Q: The feature that sets this binding site apart is an aspartate, an acidic side chain at the centre of a mostly nonpolar and neutral patch. It belongs to a HIT domain-containing protein, from a family named for its histidine triad motif. What is the target, and what is the starting binder?

Target sequence: MASNGEPQQDCLFCKIVAGEVPATLVRETDTTVAFRDINPQAPTHVLVIPKAHYPDAASLAAAAPEVAADVLREAGEVAALEKITPADGEGPGVGYRVVFNTGAGAGQTVFHAHAHVLGGRGLEWPPG

The binder is an antibody Fv, with a heavy chain (HC) and a light chain (LC).

Starting sequences: VH: EVQLQQSGPELVKPGASVKMSCKASGYIFTYAFMHWVKQKPGQGLEWIGYIIPILELVKYNEKFKGKATLTSDKSSSTAYMELSSLTSEDSAVYYCARSDDEYYWGQGTLVTVSA VL: DIVMTQSPATLSVTPGDRVSLSCRASQSIKTHLHWYRQKSHESPRLLIKYANELASGIPSRFSGSGSGSDFTLSINSVEPEDVGVYYCQNNYTTPNTFGSGTKLEIK

The predicted pose of the binder on its target:
């Protein structure tokens, strides 16, 4: 695996970062992109990704900790834009969950680190 | 486990069209890239193109534009390739190959174009 | 289009030999190079991804090296089942061209 952050050709998210594949963008910074999940599982379902390619969150955090922090910061900014923070109200439509799936056994389907920002409805246990 | 099951061999006449299938299982079909590769008897491998099923987005090798058409059906996890205006140069084994973190290949579909 | 040049065209060896297969790209493809083996009457099988990463289920006698435009596949002790044609593939930009192959045979 090219673990130096280089884009990969057969990575859907690398192609979205490059503008080669369309996506519904929500936010963009120097190091991150946020866009809507094509198959949303909640009223808000936004993916926040590093522009650099790392296969999962642990690899990202080990290789580029400042970018990992940027992803988490941007997840919060997405929640603010989507008006799903605790400050936006009370009850099951506010509050949000940030999820990183790692490995096929946990439902990871694109091996480019990405945070799911989920909200806009009640979120329950068990988480899956 | 990932499996790609391709449709059976085709014997067709020049000028006709043929549509072959590649049924996927063991992974999330819609987000992966599905590639198609040609191999003429006794020869090397030639890349045809890929499809990204979730977007129905296709990229072709220029050599195969107008010859090959790539489609997919998400509900059946099946990718398709249609070859048109067949000539003897189209006689080959055609492979589908799933590409993400690992490459997996189907068993191939033999196409024989014979008068 | 990136041209992938493999050498030698044919390599005849004795079991136990260490062998190296060469692949050269006409321009830099960084580390985006895959190696496959195709046995007679079978589909290709991925051996090495991204120049030096061993694919799942592939024996450790296989290894890859190189970057940029010059790449090598090594087999440190050839076994009879390694007979086949070995292909390199550009995975850096489309079209994802293949080399012409190196045929490995047992003497």
């Amino acid at each position: 695996m090219a673990s130096n952050g280089e884009p990969q050709q057969d990575c859907l998210f690398c192609k979205i970062v490059a503008g080669e594949v369309p996506a519904t963008l929500v936010r963009e910074t120097d190091t991150t992109v946020a866009f809507r999940d094509i198959n949303p599982q909640a009223p808000t379902h936004v993916l926040v990704i590093p522009k650099a390619h790392y296969p999962d969150a642990a690899s990202l955090a080990a290789a580029a900790p400042e970018v990992a922090a940027d992803v988490l910061r941007e997840a919060g900014e997405v929640a603010a834009l989507e008006k799903i923070t605790p400050a936006d109200g009370e009850g099951p439509g506010v509050g949000y969950r940030v999820v990183f799936n790692t490995g096929a056994g946990a439902g990871q389907t694109v091996f480019h680190a990405h945070a799911h920002v989920l909200g806009g409805r009640g979120l329950e246990w068990p988480p899956g | 486990e990932v499996q790609l099951q391709q449709s059976g061999p085709e014997l067709v006449k020049p000028g006709a069209s043929v549509k072959m299938s590649c049924k996927a299982s063991g992974y999330i079909f819609t987000y992966a890239f599905m590639h198609w590769v040609k191999q003429k008897p006794g020869q090397g491998l030639e890349w045809i193109g890929y499809i990204i099923p979730i977007l129905e987005l296709v990229k072709y090798n220029e050599k195969f534009k107008g010859k090959a058409t790539l489609t997919s059906d998400k509900s059946s996890s099946t990718a398709y390739m249609e070859l048109s205006s067949l000539t003897s140069e189209d006689s080959a084994v055609y492979y589908c190959a799933r590409s993400d973190d690992e490459y997996y290949w189907g068993q191939g579909t033999l196409v024989t174009v014979s008068a | 289009d990136i041209v992938m040049t493999q050498s030698p065209a044919t390599l005849s060896v004795t079991p136990g030999d260490r062998v190296s297969l060469s692949c050269r790209a006409s321009q830099s493809i960084k580390t985006h190079l895959h190696w496959y083996r195709q046995k007679s009457h079978e589909s290709p099988r991925l051996l090495i991804k991204y120049a030096n990463e061993l694919a799942s289920g592939i024996p450790s006698r296989f290894s890859g090296s190189g970057s940029g435009s010059d790449f090598t596949l090594s087999i440190n002790s050839v076994e009879p089942e390694d007979v086949g044609v070995y292909y390199c593939q550009n995975n850096y930009t489309t079209p994802n061209t293949f080399g012409s192959g190196t045929k490995l045979e047992i003497k």

A: That aspartate is D10 of the target. Numbering runs sequentially along each chain, so it may differ from standard antibody schemes. No one has made or tested any of these binders; the structures and the binding effects alike are computed. In the starting model, HC H35, S99 and Y103 hydrogen-bond to D10. HC F33 lies against D10, C11, L12 and K15, while HC I52, I54 and L55 cover L12, I38 and V21 in turn. On the other side, LC Y50 meets Q8 and LC E53 reaches M1 and A2. This design is the first baseline.

Q: Take LC T93K, in CDR-L3. What does a longer, positively charged side chain do there?

A: The predicted effect is neutral, and the baseline stays. T93 makes only a slight contact with target Q9, and K93 does the same. Q9 carries no charge, which may be why the lysine's charge brings no visible benefit.

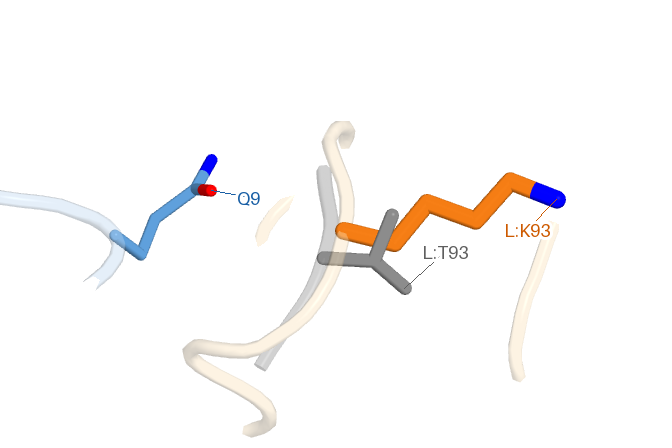
LC T93K, with the old side chain in gray, the new one in orange and target residue Q9 in blue. These views use one predicted model apiece and draw its polar contacts as dashes; the discussion ignores those that don't recur across predictions.

Q: Next is HC Y50E + HC L57R, which puts two charged side chains into CDR-H2.

A: Here the predicted effect is negative, so neither edit is kept. In the baseline, Y50 lightly touches K15 of the target, and L57 lightly touches V21 and P22. With both edits the model no longer places the binder reliably, so there are no new contacts to read. Arginine beside nonpolar V21 and P22 is a plausible liability, but the pair is tested together and the fault can't be assigned.

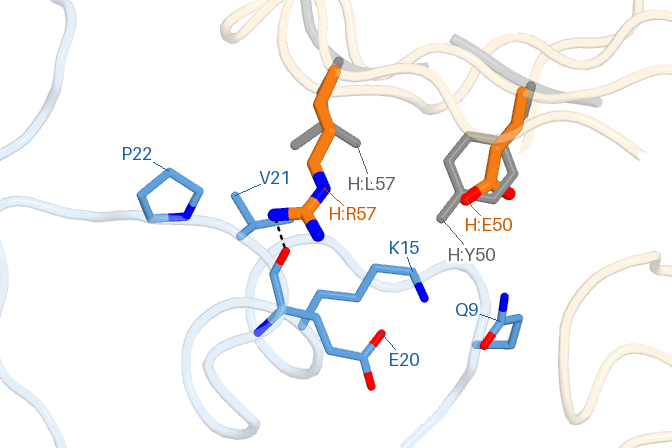
HC Y50E and HC L57R, drawn with target residues Q9, K15, E20, V21 and P22.

Q: What about HC Y103H + LC E53F, one edit in CDR-H3 and one in CDR-L2?

A: The variant scarcely moves the prediction: the effect is neutral and the baseline is unchanged. Y103 loses its hydrogen bond to D10, and H103 finds no lasting partner on the target. On the light chain, E53 uses its side chain to hydrogen-bond to the backbone of M1 and A2. F53 gives that up and instead lies against M1, A2 and S3. The wider nonpolar contact may offset the lost hydrogen bonds, though the two edits are never separated.

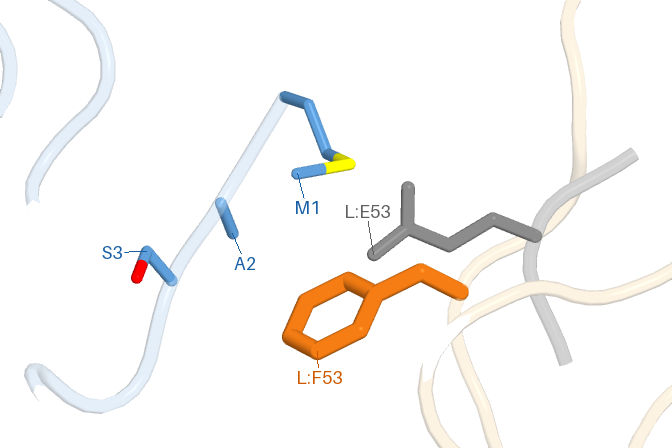
LC E53F, drawn with target residues M1, A2 and S3.

Q: Consider HC I52Y + HC I54V, two neighbouring CDR-H2 positions. One side chain becomes larger and aromatic, the other slightly smaller.

A: The predicted effect is strongly negative, and the baseline stands. I52 covers L12 of the target and I54 covers I38, so both isoleucines serve the nonpolar part of the site. After the edits the modelled interface is too uncertain to give contacts. Tyrosine is bulkier than isoleucine and carries a polar hydroxyl, so it may suit the space over L12 poorly. I54V is the milder change, but its share is unknown.

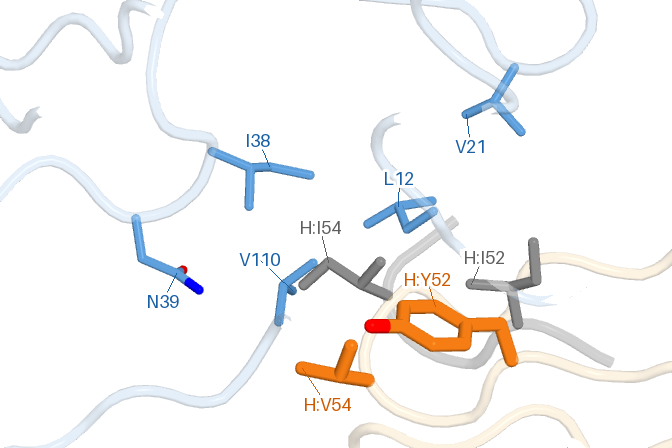
HC I52Y and HC I54V, drawn with target residues L12, V21, I38, N39 and V110.

Q: Now HC T30D + LC N91K, which adds a negative charge in CDR-H1 and a positive one in CDR-L3.

A: The predicted effect is positive, and both edits carry forward into a new baseline. N91 only grazes Q9 and D10, whereas K91 forms a salt bridge with D10. Opposite charges attract, so this contact is a likely contributor. Position 30 of the heavy chain has no lasting contact with the target before or after. T30D is not tested alone, however, so its part in the gain stays open.

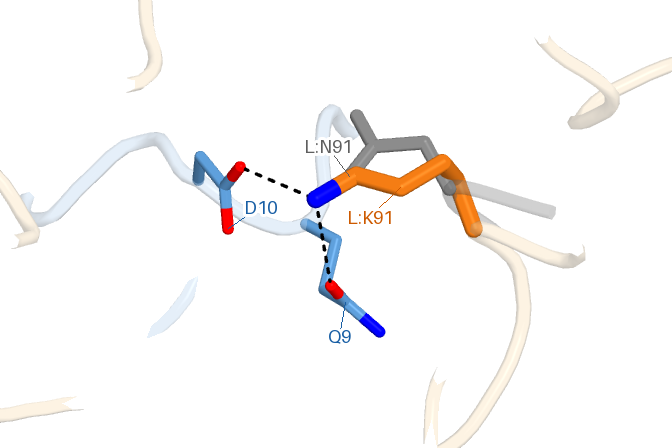
LC N91K, drawn with target residues Q9 and D10.

Q: On that baseline, what does LC Y50Q + LC Y92N do? Both edits replace a tyrosine with a smaller polar residue.

A: Nothing much is expected to change; the predicted effect is neutral, and the edits are not adopted. In this baseline Y50 rests against A2 and Q8 of the target, while Q50 keeps only Q8. At position 92, tyrosine and asparagine alike make a slight contact with Q9. Glutamine is polar, like Q8, which may help it stand in for the tyrosine despite the lost contact with A2.

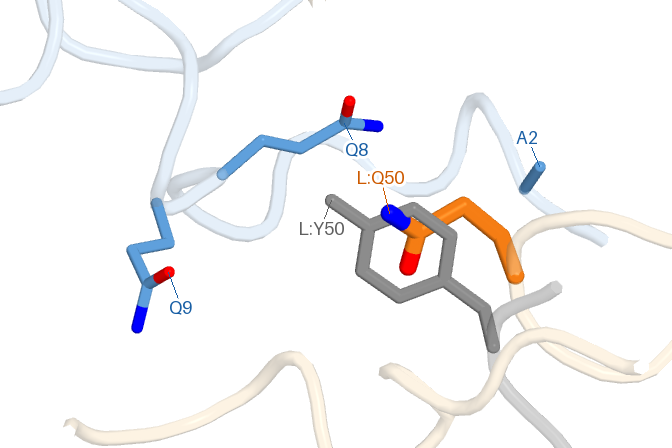
LC Y50Q, drawn with target residues A2, Q8 and Q9.

Q: And LC T93V + LC N96W, two CDR-L3 edits toward nonpolar side chains?

A: The prediction turns negative, and the baseline is retained. V93 loses the slight contact that T93 has with Q9. N96 hydrogen-bonds to Q9, whereas W96 lies against it without that bond. Tryptophan is far larger than asparagine, and its bulk may be hard to accommodate here. Because the edits come together, that remains a suggestion.

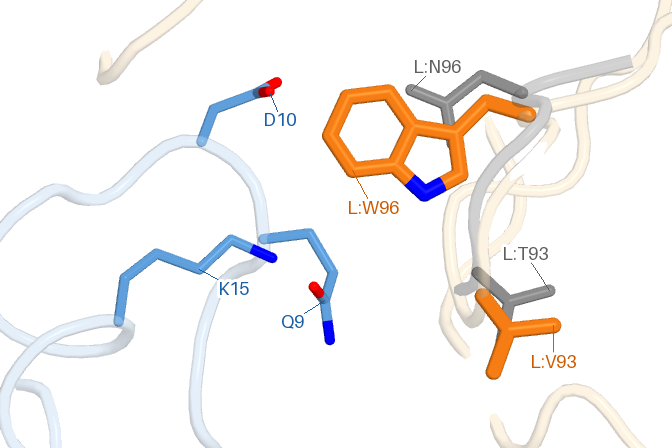
LC T93V and LC N96W, drawn with target residues Q9, D10 and K15.

Q: Try HC H35F + LC Y92T. The first swaps one ring for another in CDR-H1, and the second shortens a side chain in CDR-L3.

A: The predicted effect is negative, so the baseline does not change. H35 hydrogen-bonds to D10; F35 still sits against D10 but has no polar group to offer it. That is a poor exchange next to a charged residue and a reasonable explanation for the loss. The contact at LC 92 looks the same either way, a light touch on Q9, though Y92T can't be fully cleared.

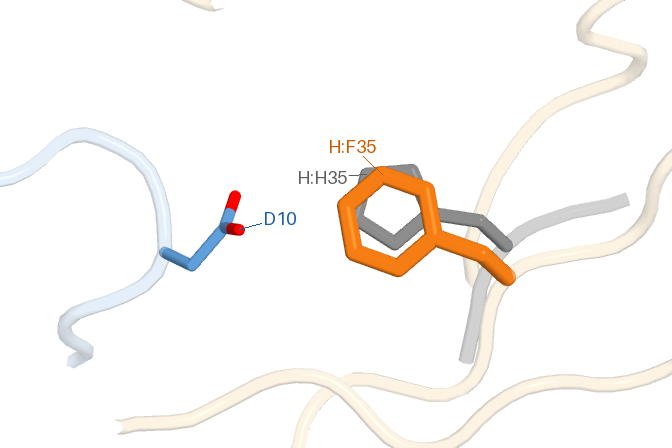
HC H35F, drawn with target residue D10.

Q: What happens with HC F33S + LC K91A, which trims one side chain in CDR-H1 and one in CDR-L3?

A: This variant has a strongly negative predicted effect, and the baseline holds. F33 spans D10, C11, L12 and K15 of the target, and K91 holds its salt bridge with D10. With both edits, the model gives no dependable placement from which to read contacts. Serine and alanine are too small to replace a broad aromatic surface or a charged partner. How the damage divides between them is not shown.

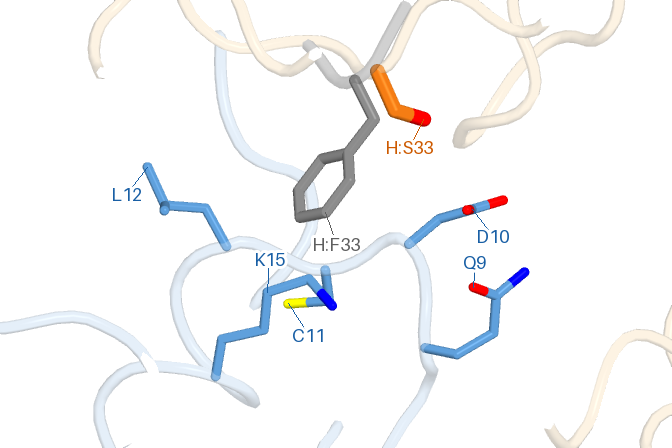
HC F33S, drawn with target residues Q9, D10, C11, L12 and K15.

Q: Then LC K91H + LC N96L, again in CDR-L3?

A: The predicted effect is neutral, and K91 and N96 stay in the baseline. H91 trades the salt bridge with D10 for a hydrogen bond and close contact with the same residue. L96 gives up the hydrogen bond to Q9 and lies against it instead. Histidine can still offer D10 a polar partner, which may be why the change is tolerated.

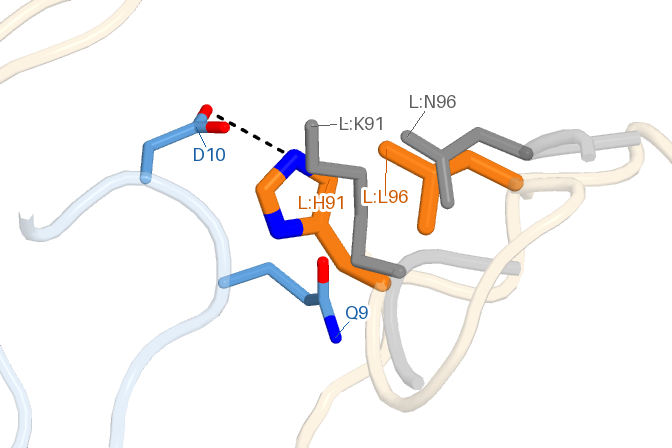
LC K91H and LC N96L, drawn with target residues Q9 and D10.

Q: HC L55V is a single edit in CDR-H2, shortening a nonpolar side chain. What is its effect?

A: The predicted effect is positive, and V55 joins the baseline. As the only edit, it can be credited with the change. Leucine and valine both sit against V21 of the target, so the listed contacts don't explain the gain. They show only that a smaller nonpolar side chain keeps this contact.

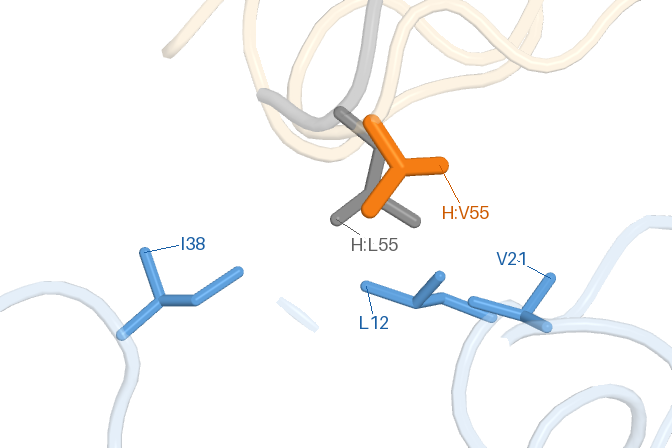
HC L55V, drawn with target residues L12, V21 and I38.

Q: How does HC Y50L + LC N96L fare on the new baseline?

A: Its predicted effect is negative, and both edits are dropped. HC Y50 loses its slight contact with K15 when it becomes leucine. LC L96 again replaces a hydrogen bond to Q9 with nonpolar contact. Elsewhere, HC K59 gains a salt bridge with E20 of the target, yet the overall prediction still falls. Leucine lacks the polar group of either residue it replaces, which may matter, but the pair can't be untangled.

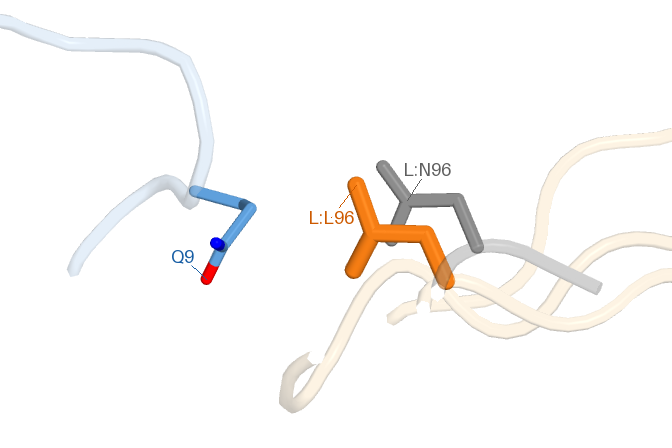
LC N96L, drawn with target residue Q9.

Q: What about HC Y27V + HC I28G, two reductions in side-chain size at the start of CDR-H1?

A: The predicted effect is positive, and both edits enter the baseline. That is not what the contacts alone would suggest. Position 27 has no lasting contact with the target in either form, and I28, which lies against T109, shrinks to a glycine that only brushes it. The contacts don't account for the improvement, nor is it clear which edit brings it.

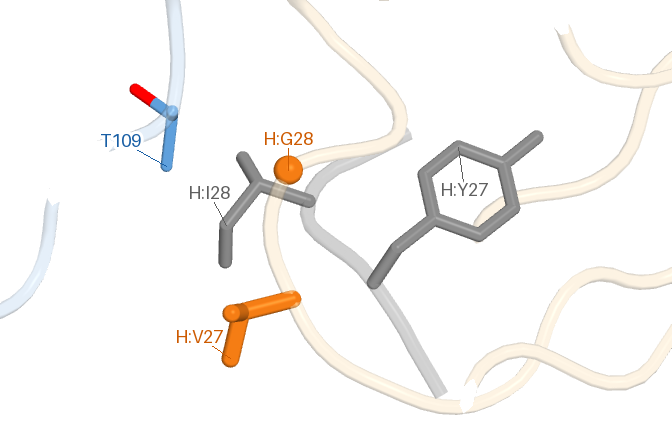
HC Y27V and HC I28G, drawn with target residue T109.

Q: Now HC S99I + HC D101E, both in CDR-H3.

A: The predicted effect is negative, and the baseline stays as it is. S99 hydrogen-bonds to D10 and sits close against it; I99 keeps only a faint contact. E101 remains against F111, as D101 does. HC I54 also loses its contact with L12. Isoleucine can't hydrogen-bond through its side chain, so it is probably a poor neighbour for D10, although D101E may contribute too.

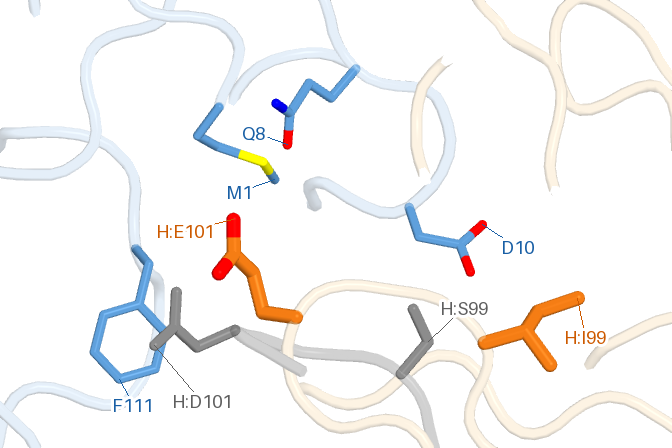
HC S99I and HC D101E, drawn with target residues M1, Q8, D10 and F111.

Q: And HC D100N, a single CDR-H3 edit that removes a negative charge while barely altering size?

A: The predicted effect is neutral, and D100 is kept. Both aspartate and asparagine rest against F111 of the target. F111 is uncharged, so the charge at position 100 may simply have little to act on there.

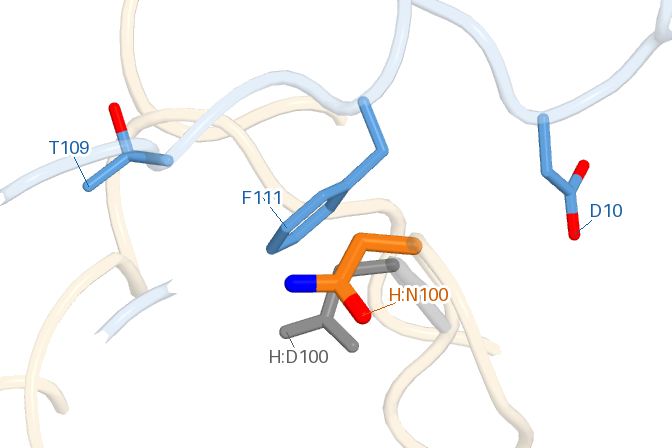
HC D100N, drawn with target residues D10, T109 and F111.

Q: Which design is the overall best, and how does it compare with the start?

A: It is the baseline carrying HC Y27V, I28G, T30D and L55V with LC N91K. Relative to the start, its predicted effect is strongly positive.

Final sequences: VH: EVQLQQSGPELVKPGASVKMSCKASGVGFDYAFMHWVKQKPGQGLEWIGYIIPIVELVKYNEKFKGKATLTSDKSSSTAYMELSSLTSEDSAVYYCARSDDEYYWGQGTLVTVSA VL: DIVMTQSPATLSVTPGDRVSLSCRASQSIKTHLHWYRQKSHESPRLLIKYANELASGIPSRFSGSGSGSDFTLSINSVEPEDVGVYYCQNKYTTPNTFGSGTKLEIK

In its model, D10 is held by HC H35 and S99 and by the salt bridge from LC K91. LC K30 forms another salt bridge, with E6. LC N96 hydrogen-bonds to Q9, as does the backbone of LC T94.

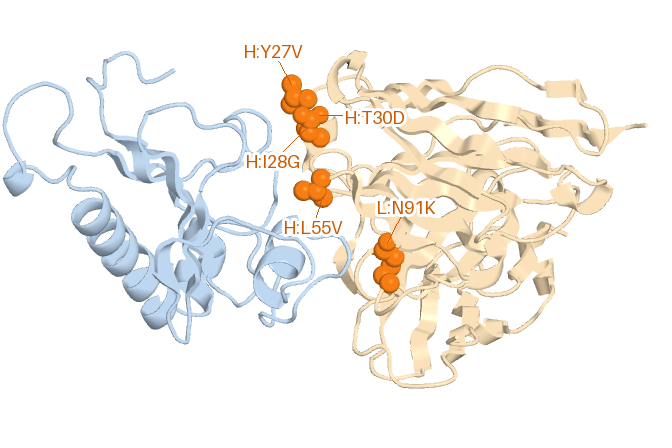
The whole final complex, with the target in pale blue, the binder in pale orange and the side chains that differ from the start as orange spheres.

Q: So what does this target want from a binder?

A: The predictions favor meeting D10 with polar or positively charged side chains. Lysine at LC 91 does this, and histidine there appears tolerated. Histidine at HC 35 and serine at HC 99 also suit it, while the variants with phenylalanine at 35 or isoleucine at 99 fall back. HC Y103 seems less critical, since losing its hydrogen bond comes with no net change, albeit alongside LC E53F.

Around D10, the site favors nonpolar cover: phenylalanine at HC 33 across C11, L12 and K15, isoleucine at HC 52 and 54 over L12 and I38, and valine at HC 55 against V21. Only the valine's benefit is isolated. The large losses come when F33 or the two isoleucines are altered, always in pairs.

Toward Q8 and Q9, the light chain has more freedom. Y50 can become glutamine, and T93 can become lysine, with little predicted change. Asparagine at LC 96 is the safer choice: tryptophan appears only in a losing pair, and leucine in one neutral pair and one losing pair.

What to avoid, with the doubt that paired edits leave, is charge at HC 50 and 57, a small residue at HC 33, and purely nonpolar side chains facing D10. Contact counts alone are also a weak guide, because trimming HC 27 and 28 is predicted to help even as contact with T109 shrinks.